The starting design is a nanobody aimed at a bacterial DUF1937 domain-containing protein. The structures and binding effects described here all come from computation, and none has been measured.

Target sequence: MKKIYLAIPYTHEDASVREFRFELANQVTAKLINEGNIVYSPISSSHPLVKYGLPGHWDYWKEFDEFFIGVCDELHVVKADGWKQSTGVQAEIKIAETLGKPVIFIDVLDGDMVGV

Starting nanobody: QVQLQESGGGLVQAGGSLRLSCAASGRTFREILFGWYRQAPGKERELVATIMPDGGPTYADSVRGRFTIARDNAKNTVYLQMNSLNPEDTAVYYCNANLFVSGLYRLYVYWGQGTQVTVSS

This is the structural model for those sequences.
Amino acid sequence: MKKIYLAIPYTHEDASVREFRFELANQVTAKLINEGNIVYSPISSSHPLVKYGLPGHWDYWKEFDEFFIGVCDELHVVKADGWKQSTGVQAEIKIAETLGKPVIFIDVLDGDMVGV
Amino acid sequence: QVQLQESGGGLVQAGGSLRLSCAASGRTFREILFGWYRQAPGKERELVATIMPDGGPTYADSVRGRFTIARDNAKNTVYLQMNSLNPEDTAVYYCNANLFVSGLYRLYVYWGQGTQVTVSS
Repeated sequence: MKKIYLAIPYTHEDASVREFRFELANQVTAKLINEGNIVYSPISSSHPLVKYGLPGHWDYWKEFDEFFIGVCDELHVVKADGWKQSTGVQAEIKIAETLGKPVIFIDVLDGDMVGV
Repeated sequence: QVQLQESGGGLVQAGGSLRLSCAASGRTFREILFGWYRQAPGKERELVATIMPDGGPTYADSVRGRFTIARDNAKNTVYLQMNSLNPEDTAVYYCNANLFVSGLYRLYVYWGQGTQVTVSS
């Protein structure tokens, strides 16, 4: 049993992309929990709260990320498109590296394109 | 290889019912997380319902109590039963499949081509 912090790039101009990424985070989180892990997914917890007017920028959420990465064993990153350019994901990786915690990647592939 | 094909769309009067089907090919049907999404004209695609391999379904608030998602592992098919339809349900409905392969630590994403649902007054 591991304590996993699950990161995914979220910010996008198109709300449908943000909704899809929220759903991907939920599905991966649920699967990992069913496999016997403790999982914290910041996007799963924060996306439903956006409608209440909370800021979306990194500086506002920095202390939340530092706290939750600190209590987890590993950072796992879903490599949805734009993850390298995501301010949030890159900051989370830097926090995990500073704390000496493994960073593990989940590749995201278009199943139709790769024929699986 | 997973492939998705939706069917069951059509024209229906308000208050009516339709049942959408998403036929999935591939050996991993029982492991796949399925969802139904819809996109109305001039609007963004939105989540309608999801179903886990072993878990219960989830529903968007706008369809709660009216729509039911189900899966039939013997037929490799996911269904969306849509009751009490209203014109706001008019959209192209897409089947979505997500397969997280833990041994490879990979997430494969699939989309169907969509089926039109039109609800008239």

Residues are numbered sequentially along each chain, without an antibody numbering scheme. The binder's CDR3 loop runs alongside a target strand, pairing backbones with target Asp107, Leu109 and Gly111. Its side chains reach the neighbouring helix, including target Leu24, Val28 and Leu32, while the binder's framework rests against target Phe20.

Q: Binder Phe100 packs on target Val28, Lys31, Leu32 and Ile106, Tyr105 on target Leu32, His76, Ile104 and Ile106, and Tyr108 on target Leu109, Gly111, Val114 and Val116. What follows from Phe100 to Asn, Tyr105 to Ser and Tyr108 to Asn?

A: Computed binding goes down sharply, and no reliable pose emerges. Small polar groups probably cannot cover these largely hydrophobic patches, though the three effects cannot be separated.

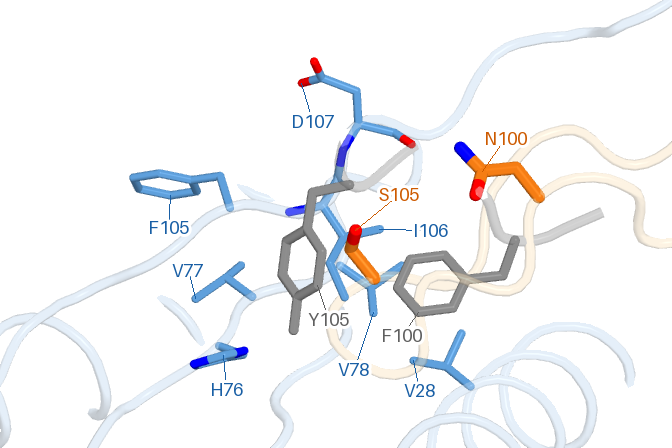
Tyr105 to Ser and Phe100 to Asn, overlaid on the earlier pose near target Val28, His76 and Ile106, with old side chains gray, new ones orange and target residues blue. These views use one predicted model apiece and draw its polar contacts as dashes; a bond that most other predictions lack is treated as absent in the text.

Q: Binder Met52, in CDR2, only grazes target Ala30. How does Met52 to Ala fare?

A: This mutant is predicted to bind better and becomes the best design so far. Ala52 brushes target Glu23, binder Glu31 gains a salt bridge with target Lys31, and binder Asn98 now packs on target Leu24. Removing a long, little-used side chain may let the binder settle more snugly.

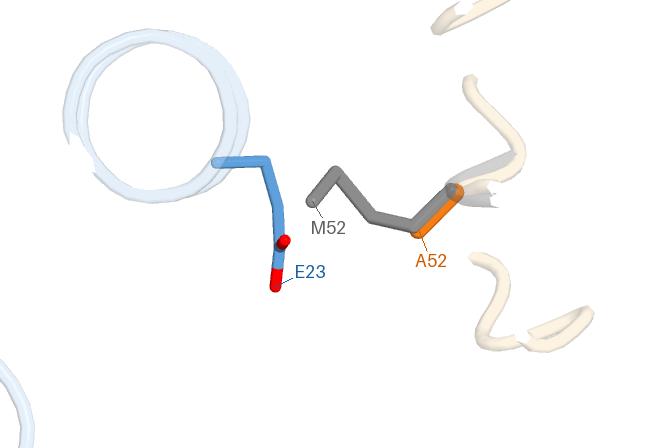
Met52 to Ala beside target Glu23, with the old binder overlaid on the new pose.

Q: Binder Asn98 sits against target Phe20 and Leu24, and Tyr105 hydrogen-bonds to target His76 amid hydrophobic contacts. What do Asn98 to His and Tyr105 to Ser do?

A: Predicted affinity falls. His98 keeps the same contacts, but Ser105 loses target Leu32, His76 and Ile104, retaining Ile106 and making a backbone bond to Asp107. The missing ring is a plausible cause, although His98 may contribute.

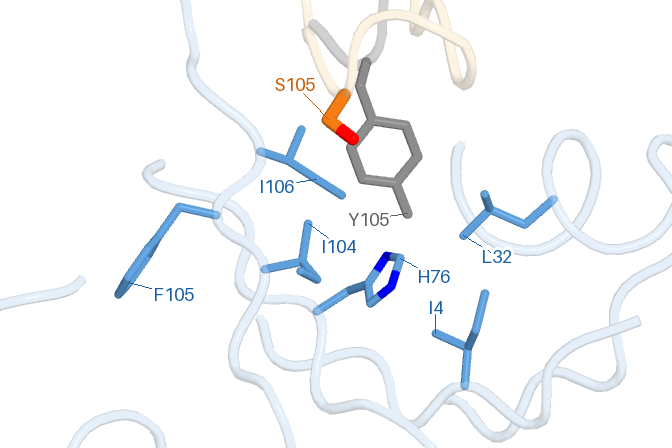
Tyr105 to Ser near target Leu32, His76, Ile104 and Ile106.

Q: Binder Leu107 packs on target Leu24 and Val108, and Tyr108 on target Leu109, Gly111 and Val114. What about Leu107 to Glu with Tyr108 to Phe?

A: The mutant is predicted to bind much worse, with no dependable pose. Glu107 is the likelier cause, since burying a charge among hydrophobic residues is costly, whereas Phe108 preserves the ring.

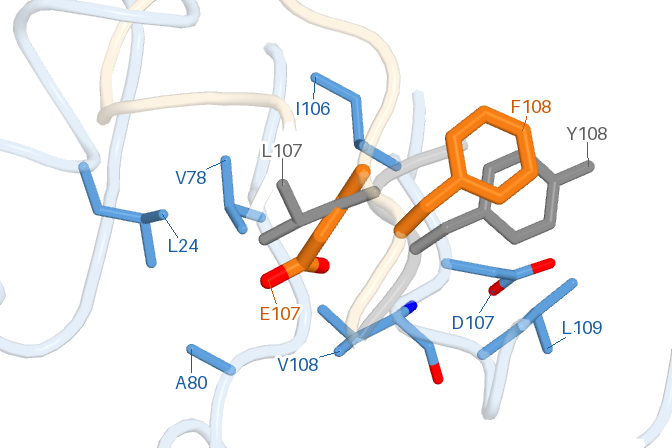
Leu107 to Glu and Tyr108 to Phe, overlaid on the earlier pose near target Leu24, Val108 and Leu109.

Q: Besides touching target Phe20 and Leu24, binder Asn98 makes a backbone hydrogen bond with target Gln27. How does Asn98 to Phe compare?

A: Computed binding goes down. Phe98 keeps those contacts, while binder Ser102 gains target Lys31 and binder Trp111 bonds to target Asp112. The contacts do not explain the loss, though the ring may be too bulky here.

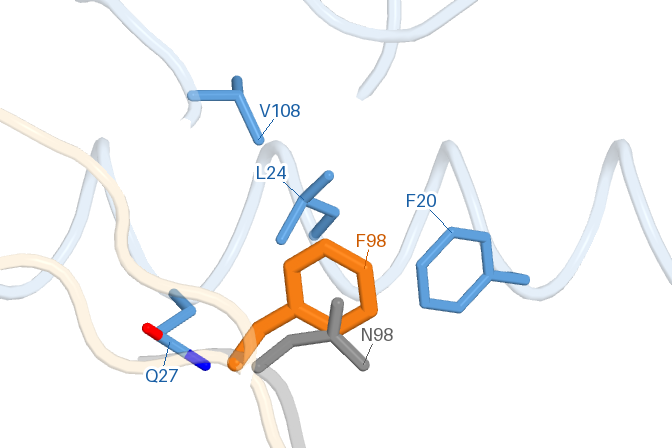
Asn98 to Phe among target Phe20, Leu24 and Gln27.

Q: Binder Glu31 pairs with target Lys31, Asn98 lies on target Phe20 and Leu24, and Tyr110 touches target Gly111. What comes of Glu31 to Ser, Asn98 to Arg and Tyr110 to Phe?

A: Predicted affinity falls steeply. Ser31 loses the salt bridge and only skims target Gln27, Arg98 keeps the old contacts, and Phe110 adds target Val116. The lost charge pair and a bulky cation beside hydrophobic residues could both matter.

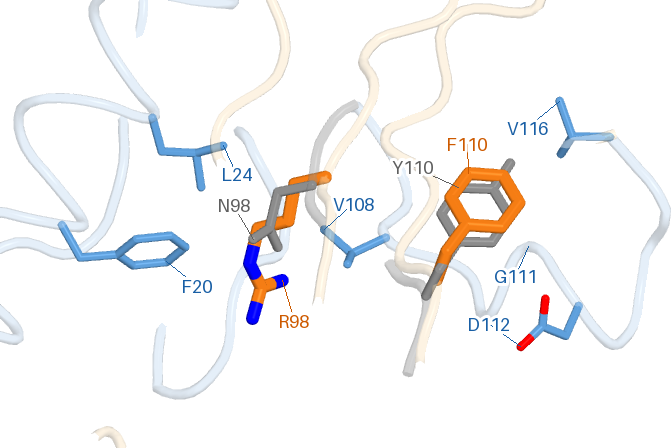
Asn98 to Arg and Tyr110 to Phe near target Phe20, Leu24, Gly111 and Val116.

Q: Binder Phe100 spans target Gln27, Val28, Lys31, Leu32 and Ile106, while Leu107 meets target Leu24 and Val108. What is the effect of Phe100 to Leu and Leu107 to Ile?

A: There is a large drop in computed binding. Leu100 loses target Leu32 and Ile106 and the backbone hydrogen bonds to Gln27 and Lys31, while Ile107 keeps its predecessor's contacts and adds Ile106. Binder Glu31 also loses its salt bridge. Leucine may be too small at position 100, but neither mutation is tested alone.

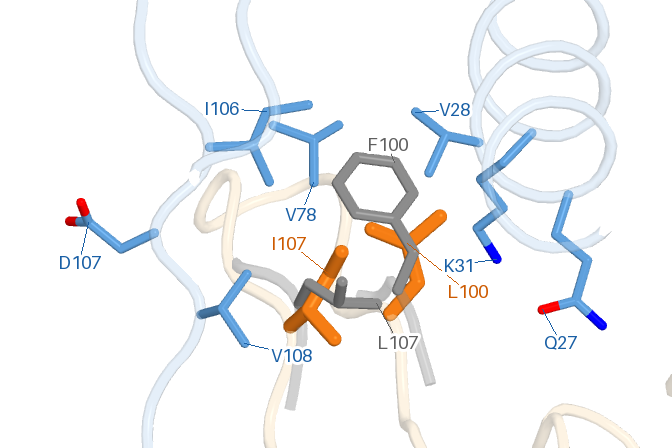
Leu107 to Ile and Phe100 to Leu near target Val28, Lys31, Ile106 and Val108.

Q: Binder Val109 pairs its backbone with target Leu109 and Gly111, and Tyr110 rests on that glycine. Where do Val109 to Asp and Tyr110 to His lead?

A: They are predicted to bind far worse, leaving the pose uncertain. Aspartate is a poor strand former and might upset the pairing, but His110 could also be responsible.

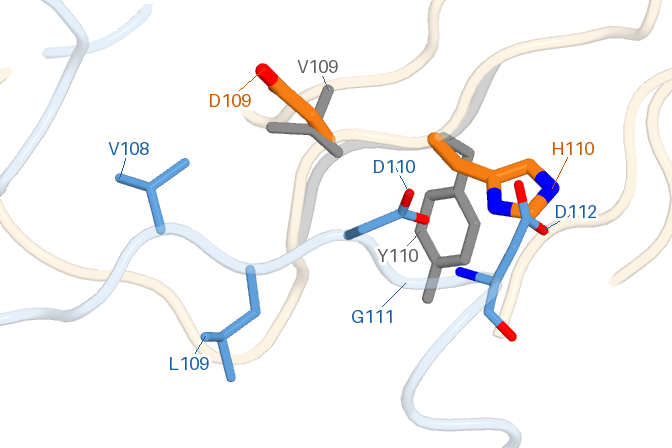
Val109 to Asp and Tyr110 to His, overlaid on the earlier pose along target Val108 to Asp112.

Q: Binder Thr58 touches target Glu19, Arg106 lies on target Leu109, and Val109 pairs with the target backbone. What happens with Thr58 to Gly, Arg106 to Lys and Val109 to Thr?

A: Predicted affinity rises, making this the best design so far. Lys106 forms a salt bridge with target Asp107, Thr109 maintains the pairing, and Gly58 just reaches target Ser16. The new charge pair is an appealing explanation, though the credit cannot be divided.

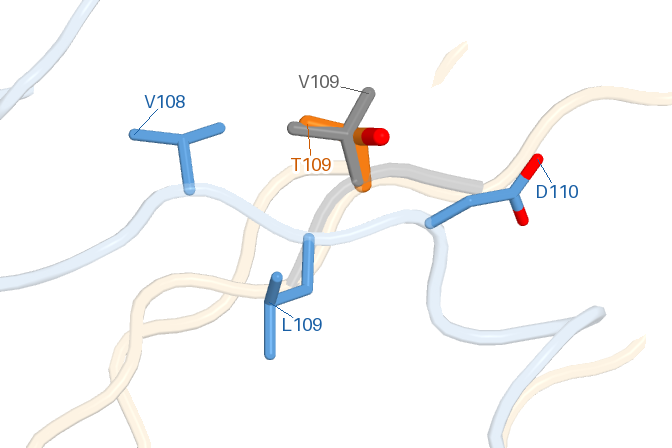
Val109 to Thr beside target Val108, Leu109 and Asp110.

Q: Binder Leu107 nestles against target Leu24 and Val108, its backbone bonded to target Asp107 and Leu109. What does Leu107 to Arg do?

A: Computed binding goes down heavily, and no convincing pose is found. This single mutation suggests, as the glutamate mutant did, that the hydrophobic site rejects charge.

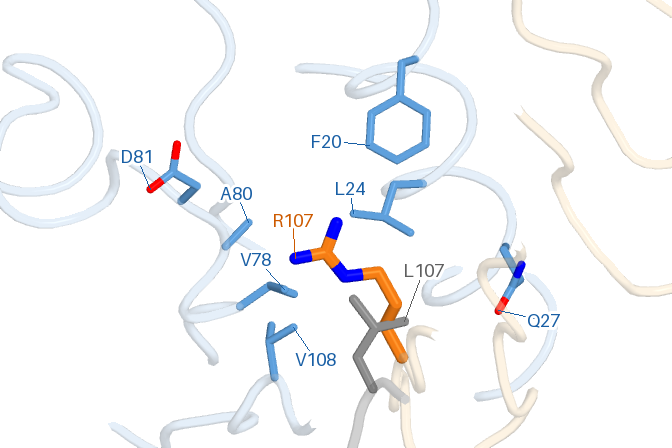
Leu107 to Arg, overlaid on the earlier pose near target Leu24, Val78 and Val108.

Q: Binder Asp54 and Pro57, in CDR2, make no lasting target contact. How do Asp54 to Gly and Pro57 to Thr turn out?

A: The mutant is predicted to bind better and takes over as the best design so far. Gly54 still touches nothing steadily, and Thr57 grazes target Glu19. Binder Leu47 and Trp111 gain backbone hydrogen bonds with target Ser16 and Asp112, respectively, while a couple of contacts elsewhere lapse. The benefit looks indirect, perhaps through a more flexible loop.

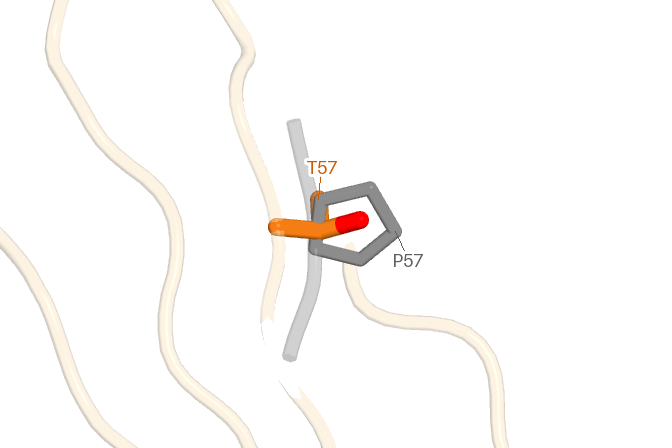
Pro57 to Thr, with no target residue close enough to draw.

Q: Binder Thr109 pairs with target Leu109 and Gly111, and also hydrogen-bonds through its side chain to that leucine's backbone. What about Thr109 to His?

A: Predicted affinity holds about level, so Thr109 stays. His109 trades the side-chain bond for packing on target Leu109 and Asp110. The backbone pairing survives, and is probably what matters most here.

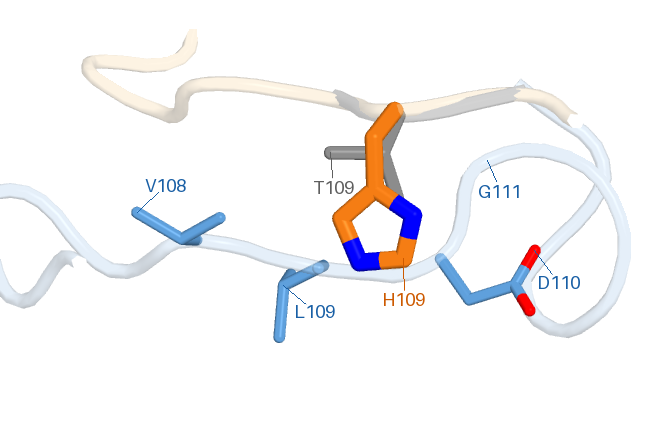
Thr109 to His beside target Leu109, Asp110 and Gly111.

Q: Binder Tyr59 lightly touches target Ala15 and Ser16, Leu99 skims target Gln27 and Lys31, and Ser102 hydrogen-bonds to target Glu35. What results from Tyr59 to Ser, Leu99 to Gln and Ser102 to Arg?

A: Predicted affinity falls a long way. Arg102 gains a salt bridge with target Glu35 and packs on Leu32, but binder Leu47 loses target Ser16 and Val17, and binder Tyr108 loses target Val116. Tyr59 or Leu99 may support the binder's shape despite barely meeting the target.

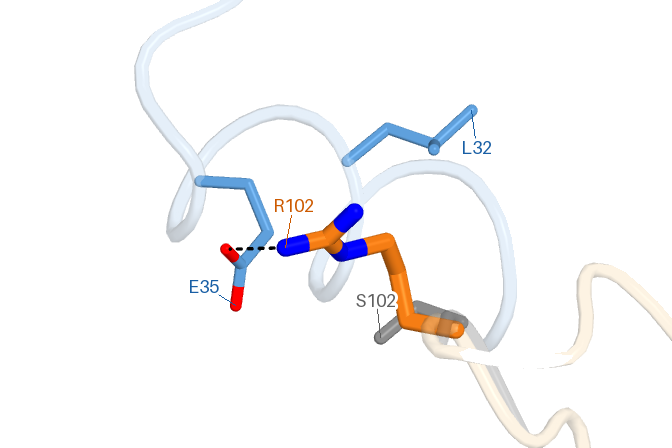
Ser102 to Arg near target Leu32 and Glu35.

Q: Binder Thr50 packs on target Glu19 and Phe20, and Tyr110 lies on target Gly111 and Val116, hydrogen-bonding to the valine's backbone. How do Thr50 to Ile and Tyr110 to Phe compare?

A: Computed binding is essentially unchanged, and neither mutation is kept. Ile50 adds target Glu23, while Phe110 keeps the packing without the hydrogen bond. Either both effects are small or they cancel.

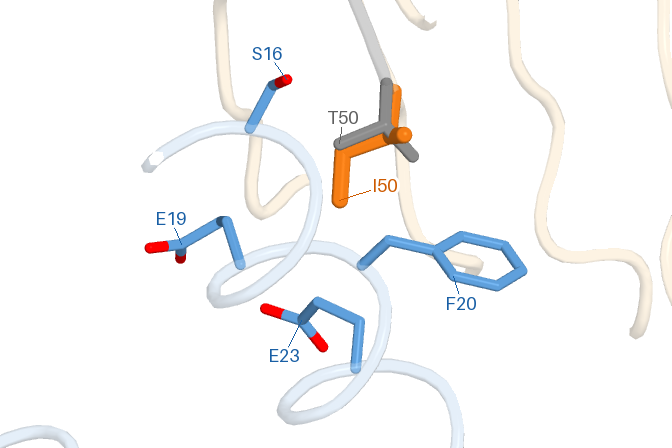
Thr50 to Ile near target Glu19, Phe20 and Glu23.

Q: Binder Tyr105 covers target Leu32, His76, Ile104 and Ile106, and Tyr108 covers target Leu109, Gly111, Val114 and Val116. What follows from Tyr105 to Thr and Tyr108 to Gly?

A: This mutant is predicted to bind much worse and has no trustworthy pose. Losing both rings probably uncovers two hydrophobic patches, and glycine may also loosen the paired strand.

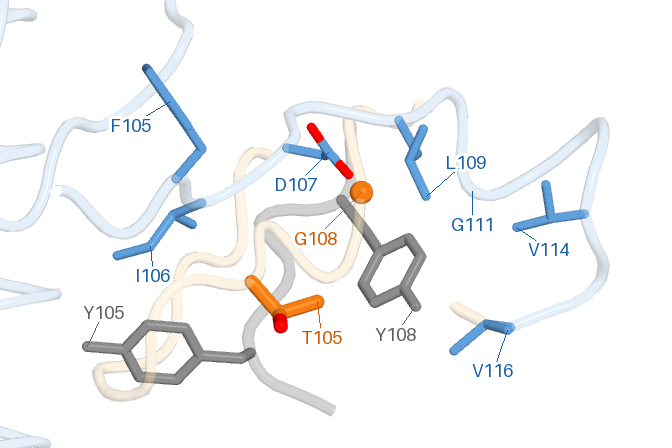
Tyr105 to Thr and Tyr108 to Gly, overlaid on the earlier pose near target Ile106, Leu109, Val114 and Val116.

Q: Binder Leu107 touches target Leu24 and Val108, Tyr108 spans target Leu109, Gly111, Val114 and Val116, and Thr109 pairs with the target backbone. What do Leu107 to Phe, Tyr108 to Phe and Thr109 to Glu do?

A: Predicted affinity stays about the same, and the mutations are not carried forward. Phe107 additionally reaches target Val28, Val78 and Ile106, Phe108 keeps its packing, and Glu109 keeps the pairing. The extra packing may be offset as binder Glu31 loses its salt bridge and binder Asn98 and Phe100 lose their bonds to target Gln27.

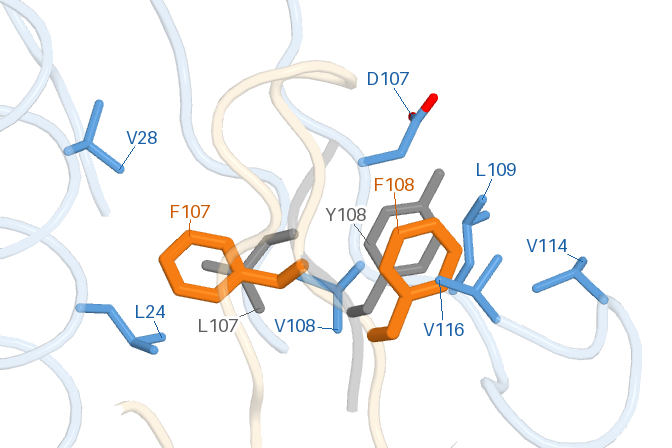
Leu107 to Phe and Tyr108 to Phe near target Leu24, Val28, Leu109 and Val116.

The best design overall combines Met52 to Ala, Asp54 to Gly, Pro57 to Thr, Thr58 to Gly, Arg106 to Lys and Val109 to Thr. It is predicted to bind far better than the start, with a confidently modelled interface.

Final nanobody: QVQLQESGGGLVQAGGSLRLSCAASGRTFREILFGWYRQAPGKERELVATIAPGGGTGYADSVRGRFTIARDNAKNTVYLQMNSLNPEDTAVYYCNANLFVSGLYKLYTYWGQGTQVTVSS

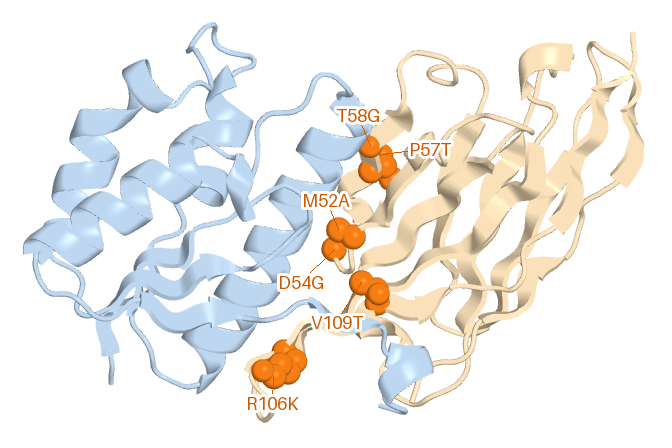
The whole final complex, with the target pale blue, the binder pale orange and side chains that differ from the start as orange spheres.

Against this target, the predictions favor a CDR3 that pairs its backbone with target Asp107, Leu109 and Gly111 and covers the surrounding hydrophobic surface. They favor aromatic rings at binder positions 100, 105 and 108, although the evidence comes from combined mutations, and a hydrophobic residue at 107, leucine or possibly phenylalanine. Position 109 accepts several side chains provided the pairing holds, while 98 does best as a compact asparagine.

Around that core, the favored design has binder Glu31 facing target Lys31, binder Lys106 facing target Asp107, a small residue at binder position 52, and a glycine-rich CDR2. The predictions argue against either charge at binder position 107, bulk at 98, and shrinking the CDR3 rings.